Scientist: How does this antibody Fv sit on its target, the KEOPS complex Pcc1-like subunit from Haloferacaceae?

Target: MYLSHPVRRMRDDPLDDEVAELRVEPADDDARAALETRVESLGGSLERELRFGGVVVSLAESAVTDLCELDGIERIETVDTLGY

Starting design: VH: EVQLQESGPGLVKPSETLSLTCTVSGDSTGPAAWNWIRQPPGRALEWMGYINNAGIKSYSLSLRSRITISRDTSKNQYSLRLSSVTAADTAMYYCALERKSPARMTYWGQGTTVTVSS VL: DIVLTQSPSSLSASVGDRVTITCRASESISEFGEDYLHWFQQKPGKAPKLLIYLASNLESGVPSRFSGSGSGTDFTLTISSLQPEDFATYYCQQTLTSISTFGQGTKLEIK

In silico complex, binder last:
């Protein structure tokens, strides 16, 4: 699983009351379904669907560790890496 | 080298189901999506939908109630079904291969004409 | 759906002219460091042919007189010196989201 540097920081040292907007790339349809279910259970939301089965999700930084424990995820990175 | 060829009936009666097959030959490496695009005579290209190599599907909003795209990996074939057709569905139908890295749609079939008429 | 609007809808030009075609997206199609806008050429009775992918990358085998530029919502296809074989219809396409769309096309005629 590839994690961008900001995602590794959120996993290891989350900021209280901060929301992450993340691009997540599941390996297959089953991993996609598990991802959507887990994001919802963590109080996050699915923002949009990307071209090759990836999704953009939002959730608290404190929940990123749990997200990273999912099987079948190939990549997690921040959406706005070019925002500032 | 990848080659795509559309096949199916050229004439379909109104209210029936249009059914086409895209047969893919050659080596396709990496993540890909198989797209269906149509073009009514003298009109613009219209993206219809795709299925990717993970089985994930996406359909245009205007067609989503009538379209099904499916994959038979054992035959290396991709099927389009469009139900309840009308004269407005008369078009040239293309299949096209889209690669992820870098994202691009290089390979297209020759297309097949489907006419919806009594 | 992200709407792509091409300008002009048609134009006539002479061999040797510089031709510019624009594509405007109803919302930004730039994300993750890429511009998800592609350009195709289509000749009568033929399948579309990819010219430019991801706004500015020339597809293999496409003549260097073709170039693409732009980002965000505004994109341009340029033919630096028009040739007789460039008579065709040109389309832009976006592939940012799971739902792709095409522009309405630009018909290029040779005077």
């Amino acid at each position: 699983m590839y994690l961008s540097h900001p995602v590794r920081r959120m996993r290891d040292d989350p900021l209280d009351d901060e929301v992450a907007e993340l691009r997540v790339e599941p390996a297959d349809d089953d991993a996609r379904a598990a991802l959507e279910t887990r994001v919802e259970s963590l109080g996050g939301s699915l923002e949009r669907e990307l071209r090759f089965g990836g999704v953009v999700v939002s959730l608290a930084e404190s929940a990123v560790t749990d997200l990273c424990e999912l099987d079948g995820i190939e990549r997690i990175e921040t959406v706005d890496t070019l925002g500032y | 080298e990848v080659q795509l060829q559309e096949s199916g009936p050229g004439l379909v009666k109104p209210s029936e189901t249009l059914s086409l097959t895209c047969t893919v030959s050659g080596d396709s490496t990496g993540p890909a999506a198989w797209n269906w695009i149509r073009q009514p005579p003298g009109r613009a290209l219209e993206w219809m939908g795709y299925i990717n190599n993970a089985g994930i599907k996406s359909y245009s909003l205007s067609l989503r109630s009538r379209i099904t795209i499916s994959r038979d990996t054992s035959k290396n074939q991709y099927s389009l079904r469009l139900s309840s057709v009308t004269a407005a569905d008369t078009a040239m139908y293309y299949c096209a291969l889209e690669r992820k890295s870098p994202a691009r749609m290089t390979y297209w079939g020759q297309g097949t004409t489907v006419t919806v008429s009594s | 759906d992200i709407v792509l609007t091409q300008s002009p809808s048609s134009l006539s030009a002479s061999v040797g002219d510089r031709v510019t075609i624009t594509c405007r997206a109803s919302e930004s199609i730039s994300e993750f460091g890429e511009d998800y806008l592609h350009w195709f050429q289509q000749k009568p009775g033929k399948a579309p042919k990819l010219l430019i992918y991801l706004a500015s990358n020339l597809e293999s085998g496409v003549p260097s007189r073709f170039s693409g530029s732009g980002s965000g919502t505004d994109f341009t296809l340029t033919i630096s010196s028009l040739q007789p074989e460039d008579f065709a219809t040109y389309y832009c396409q976006q592939t940012l989201t799971s739902i792709s769309t095409f522009g309405q096309g630009t018909k290029l005629e040779i005077k």

Colleague: The structures and binding effects, however plausible, are only computed, not measured. Numbering runs sequentially along each chain.

Target Arg51, on a strand, forms a salt bridge with heavy-chain Glu98 and hydrogen bonds with heavy-chain Asn35 and Tyr50 and the backbones of light-chain Thr97 and Ser98. Target Phe52 rests against heavy-chain Ala33, Glu98 and Lys100. Heavy-chain Lys100 also pairs with target Glu25, and light-chain Glu31 with target Arg48. Light-chain Phe32 covers target Arg23, Leu50 and Val79.

Scientist: Where does heavy-chain p.Pro31Ile land relative to the start?

Colleague: On par, in the predictions. Neither side chain at this CDR-H1 position holds a steady contact. Heavy-chain Ala32 and Ala103 now pack against target Phe52, without evident gain, so the start remains the working design.

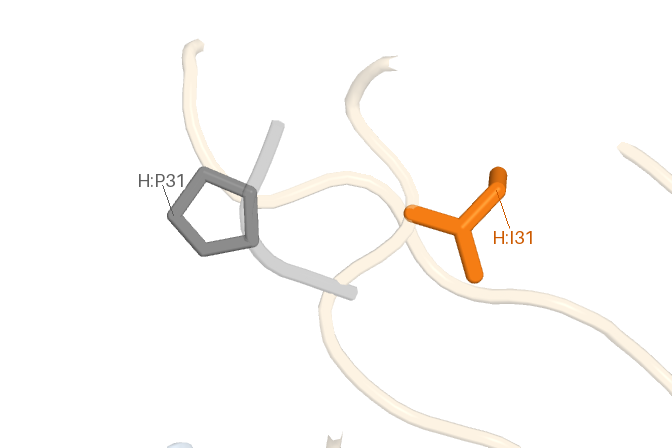
Heavy-chain p.Pro31Ile, with the old binder laid onto the new pose and no target residue near enough to draw; close-ups show old side chains gray, new ones orange and target residues blue. Dashes in these pictures mark polar contacts in a single prediction; the text follows the consensus of the predictions, so the two can differ.

Scientist: I'm deciding whether to order light-chain p.Thr97Asn. Better or worse?

Colleague: Neither; predicted binding is about the same. This CDR-L3 residue bonds to target Arg51 through its backbone, which asparagine supplies equally well. Light-chain Phe32 slips off target Leu50 at no clear cost. Thr97 stays.

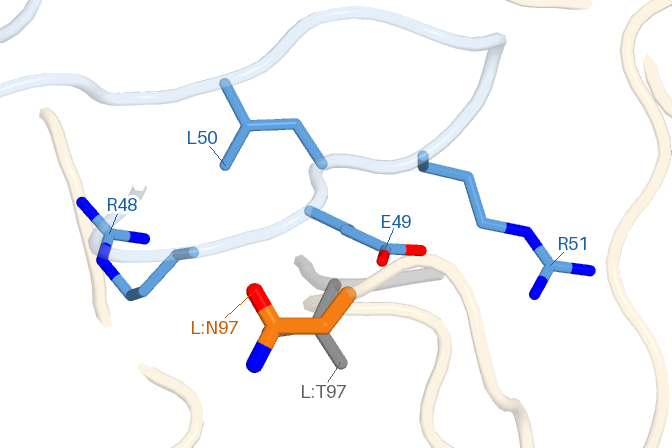
Light-chain p.Thr97Asn with target Arg48, Glu49, Leu50 and Arg51.

Scientist: Following heavy-chain p.Ala32Met, how does the binder compare?

Colleague: It is predicted to bind comparably. Alanine in CDR-H1 only grazes target Phe52, and the longer methionine does no more. Ala32 stays.

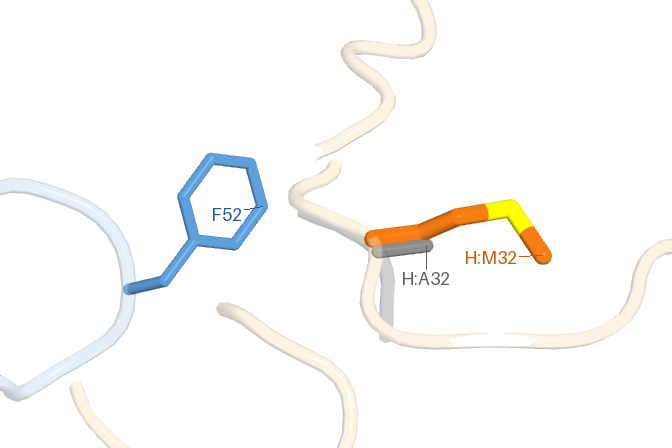
Heavy-chain p.Ala32Met with target Phe52.

Scientist: Any binding benefit from heavy-chain p.Arg99Tyr?

Colleague: No predicted benefit, no harm. Both residues merely brush target Phe52 from CDR-H3. Light-chain Leu96 gains a backbone hydrogen bond with target Arg51, but the working design stands.

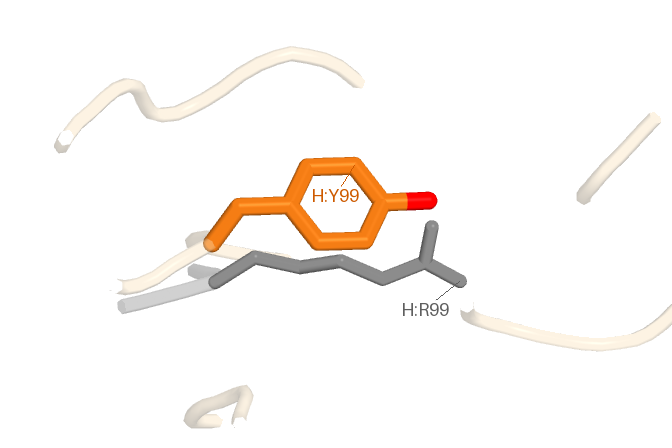
Heavy-chain p.Arg99Tyr, with no target residue near enough to draw.

Scientist: Would you classify light-chain p.Ser98Glu as affinity-enhancing, affinity-reducing or neutral?

Colleague: Affinity-reducing, as modelled. Serine in CDR-L3 lies against target Glu49, and its backbone bonds to both Glu49 and Arg51. The variant has no reliable pose, so I can only infer that a longer side chain fits poorly, with charge repulsion from Glu49 perhaps adding to it. Ser98 stays.

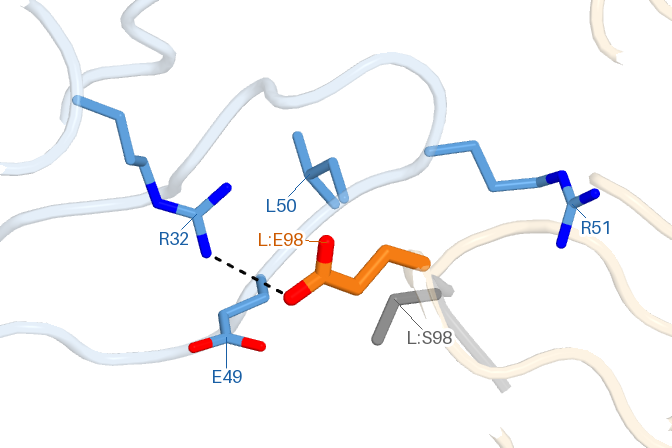
Light-chain p.Ser98Glu with target Arg32, Glu49, Leu50 and Arg51.

Scientist: Should I prioritize heavy-chain p.Tyr50Lys?

Colleague: No, predicted binding falls sharply. This CDR-H2 tyrosine packs against target Arg51 and hydrogen-bonds to its backbone. With lysine, the placement becomes uncertain. Presumably, replacing a flat ring with a positive charge beside an arginine removes support and adds repulsion. Tyr50 stays.

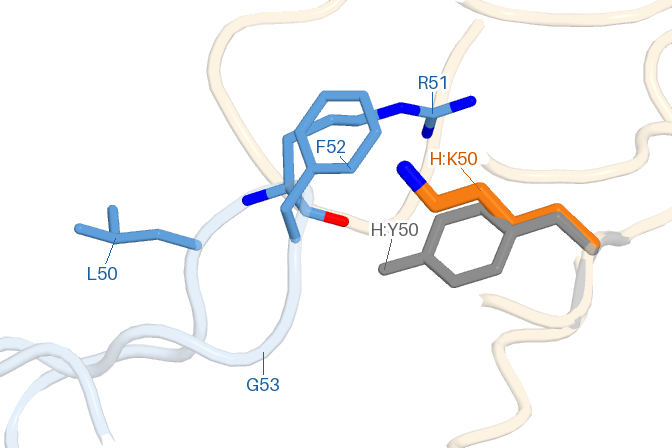
Heavy-chain p.Tyr50Lys, laid onto the earlier design's pose, with target Leu50, Arg51, Phe52 and Gly53.

Scientist: Where does light-chain p.Tyr36Asp land?

Colleague: Level with the working design, as computed. The CDR-L1 tyrosine skims target Arg23, and aspartate, despite its complementary charge, finds no lasting contact. Heavy-chain Trp47 also leaves target Arg51. The edit isn't kept.

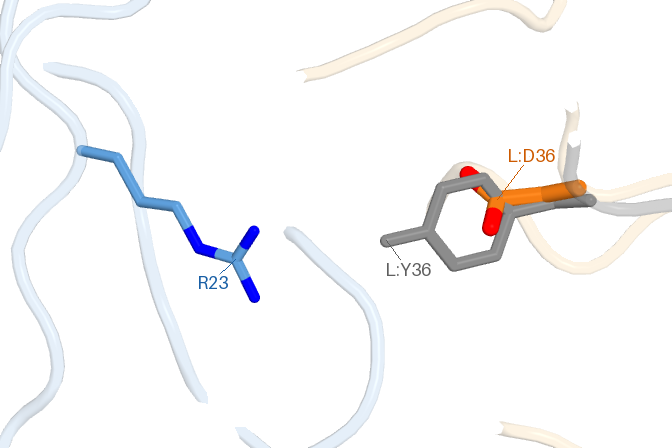
Light-chain p.Tyr36Asp with target Arg23.

Scientist: If I order light-chain p.Ser100Gly, should I expect better or worse binding?

Colleague: Expect about the same. Serine and glycine both sit at the fringe of target Arg51 in CDR-L3. The backbone bond from light-chain Leu96 to Arg51 appears again, still without benefit. Ser100 stays.

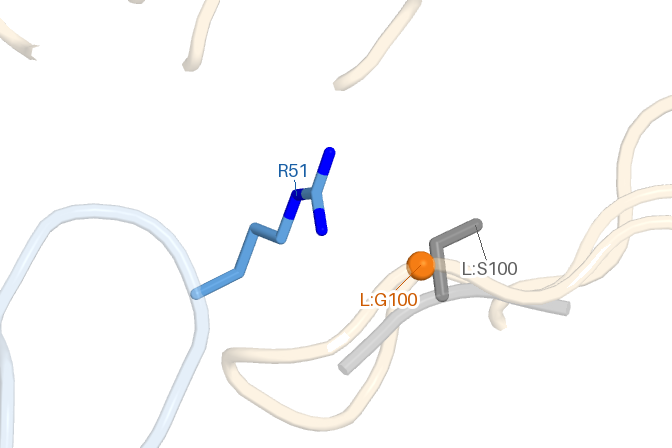
Light-chain p.Ser100Gly with target Arg51.

Scientist: How does the binder compare after light-chain p.Ser98Trp?

Colleague: It is predicted to bind worse, and no dependable pose replaces serine's contacts with target Glu49 and Arg51. Tryptophan is uncharged, so charge alone cannot explain both results here. More likely, a backbone held so close to the target strand needs a small side chain. Serine remains.

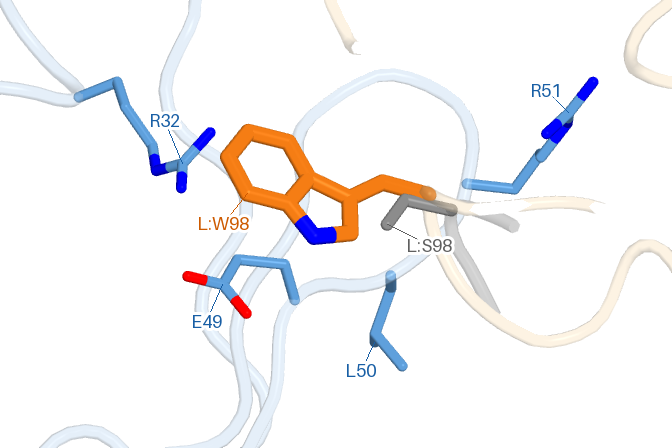
Light-chain p.Ser98Trp with target Arg32, Glu49, Leu50 and Arg51.

Scientist: Any benefit from heavy-chain p.Gly55Arg?

Colleague: Yes, a predicted benefit. Glycine in CDR-H2 has no stable contact, whereas arginine packs against target Asp29 and forms salt bridges with Asp29 and Asp30. Heavy-chain Ala54 also gains a backbone hydrogen bond with Asp29. A long, positive side chain plausibly suits this acidic patch. This becomes the working design.

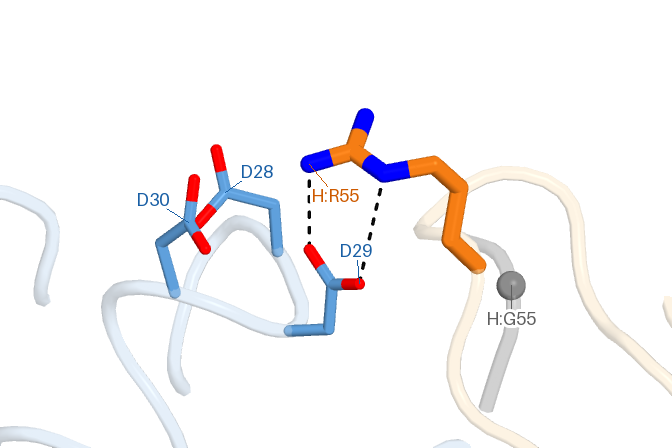
Heavy-chain p.Gly55Arg with target Asp28, Asp29 and Asp30.

Scientist: How would you classify heavy-chain p.Asn35Glu?

Colleague: Affinity-reducing, by prediction. In CDR-H1, a hydrogen bond to target Arg51 becomes a salt bridge. But heavy-chain Trp47 loses its packing on Arg51, and at target Asp29 both the backbone bond from heavy-chain Ala54 and the packing of Arg55 disappear. The longer side chain may shift the fit, costing more than the charge pair earns. Asn35 stays.

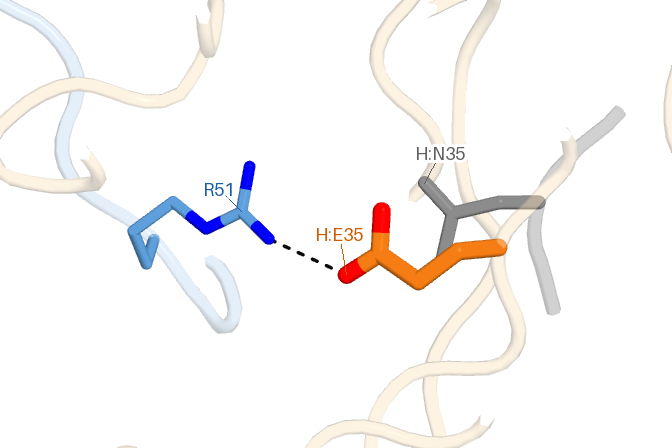
Heavy-chain p.Asn35Glu with target Arg51.

Scientist: Does light-chain p.Thr95Trp deserve priority?

Colleague: No, modelled binding drops steeply. Like threonine, tryptophan packs against target Arg51 from CDR-L3, and it adds a bond through its backbone. Yet the same heavy-chain Trp47, Ala54 and Arg55 contacts vanish as in the previous step. Its bulk probably pushes the partners out of alignment. Thr95 stays.

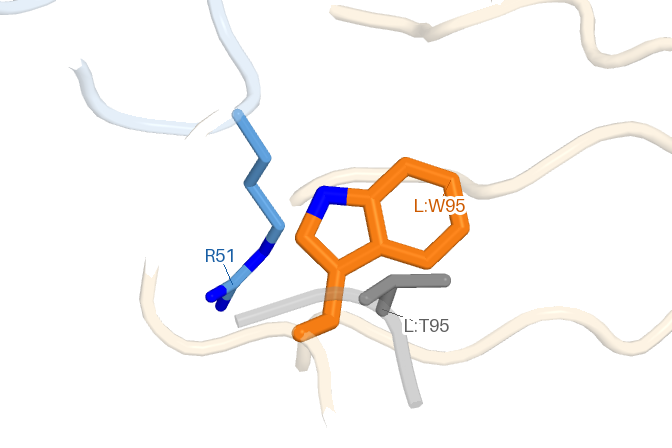
Light-chain p.Thr95Trp with target Arg51.

Scientist: Where does heavy-chain p.Glu98Ser land?

Colleague: Far below the working design, in the predictions. This CDR-H3 glutamate pairs with target Arg51 and packs against both Arg51 and Phe52. The serine variant cannot be placed with confidence. Short and neutral, serine likely leaves the arginine without its counter-charge. Glu98 stays.

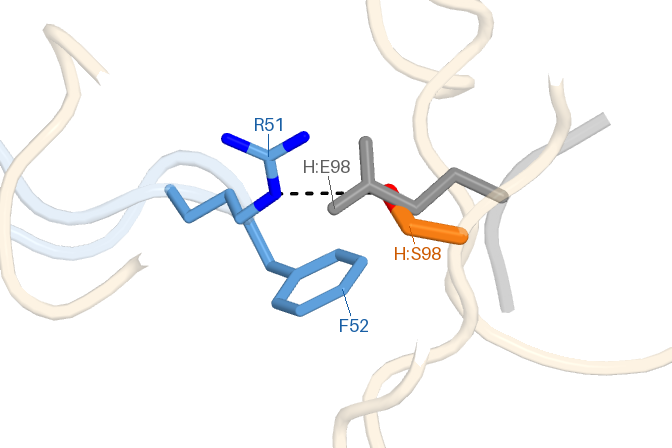
Heavy-chain p.Glu98Ser with target Arg51 and Phe52.

Scientist: I'm considering ordering heavy-chain p.Ala54Gly. Better or worse?

Colleague: Better; predicted binding improves. This CDR-H2 position gives up packing against target Asp28 but keeps its backbone bond with Asp29, and heavy-chain Tyr50 gains a hydrogen bond to the backbone of target Gly53. Heavy-chain Arg55 loses both salt bridges, so the contacts don't fully explain the gain. Glycine may let the loop settle more comfortably. The edit joins Arg55 in the working design.

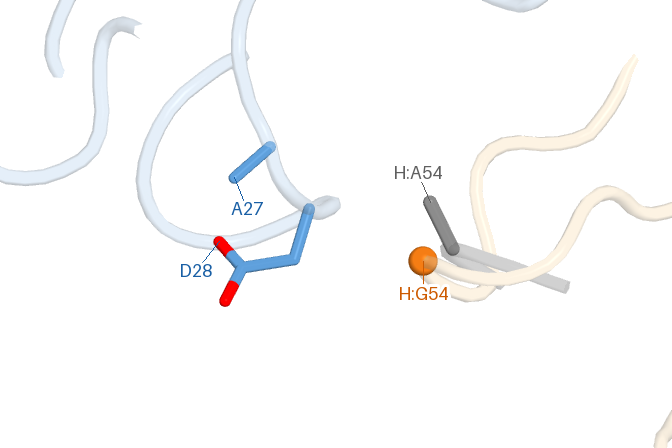
Heavy-chain p.Ala54Gly with target Ala27 and Asp28.

Scientist: And following light-chain p.Ser100Ala?

Colleague: Predicted binding is comparable. Alanine hardly reaches target Arg51, just like serine and glycine, so these small residues seem interchangeable here. Ser100 stays.

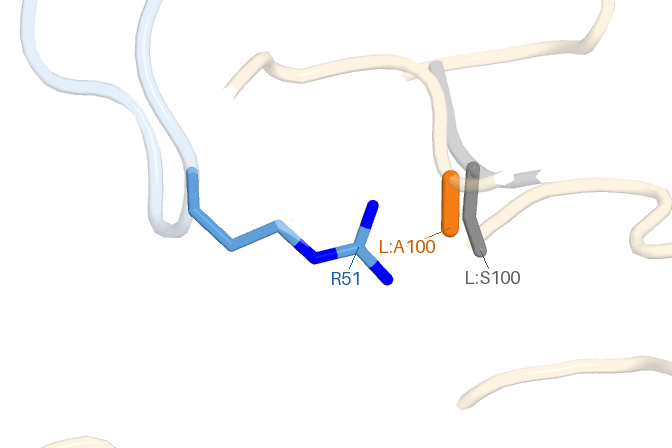
Light-chain p.Ser100Ala with target Arg51.

Scientist: Which design comes out best overall?

Colleague: The one carrying heavy-chain p.Gly55Arg and p.Ala54Gly. It is predicted to bind far better than the start, with moderate confidence in the modelled interface.

Final design: VH: EVQLQESGPGLVKPSETLSLTCTVSGDSTGPAAWNWIRQPPGRALEWMGYINNGRIKSYSLSLRSRITISRDTSKNQYSLRLSSVTAADTAMYYCALERKSPARMTYWGQGTTVTVSS VL: DIVLTQSPSSLSASVGDRVTITCRASESISEFGEDYLHWFQQKPGKAPKLLIYLASNLESGVPSRFSGSGSGTDFTLTISSLQPEDFATYYCQQTLTSISTFGQGTKLEIK

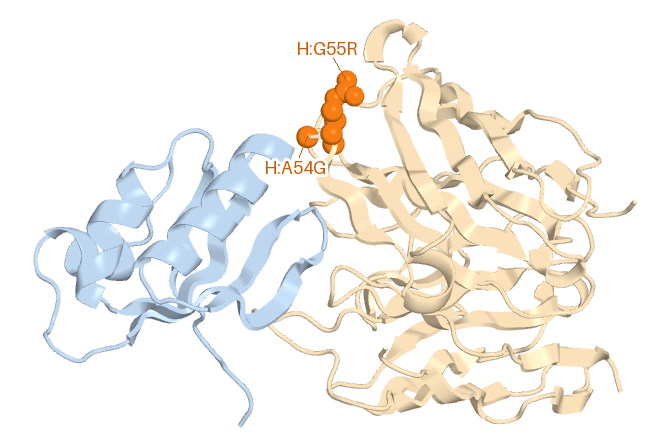
The whole final complex, with the target pale blue, the binder pale orange and side chains that differ from the start as orange spheres.

Scientist: So what does this target want from a binder?

Colleague: The predictions favor a closely fitted pocket around target Arg51: acidic Glu98, aromatic Tyr50 and neutral Asn35 on the heavy chain, with small Thr95 and Ser98 on the light chain. Packing on target Phe52, light-chain Phe32 on target Arg23 and Leu50, and the salt bridges to target Glu25 and Arg48 persist, though no edit tests them directly.

Near target Asp29, they favor glycine at heavy-chain 54 and arginine at 55, which ends up contributing packing rather than salt bridges. Edits at positions that hardly reach the target change little. The predictions argue against removing Arg51's acidic partner, putting lysine in place of the tyrosine beside it, or enlarging the small residues around it, even to gain a new bond.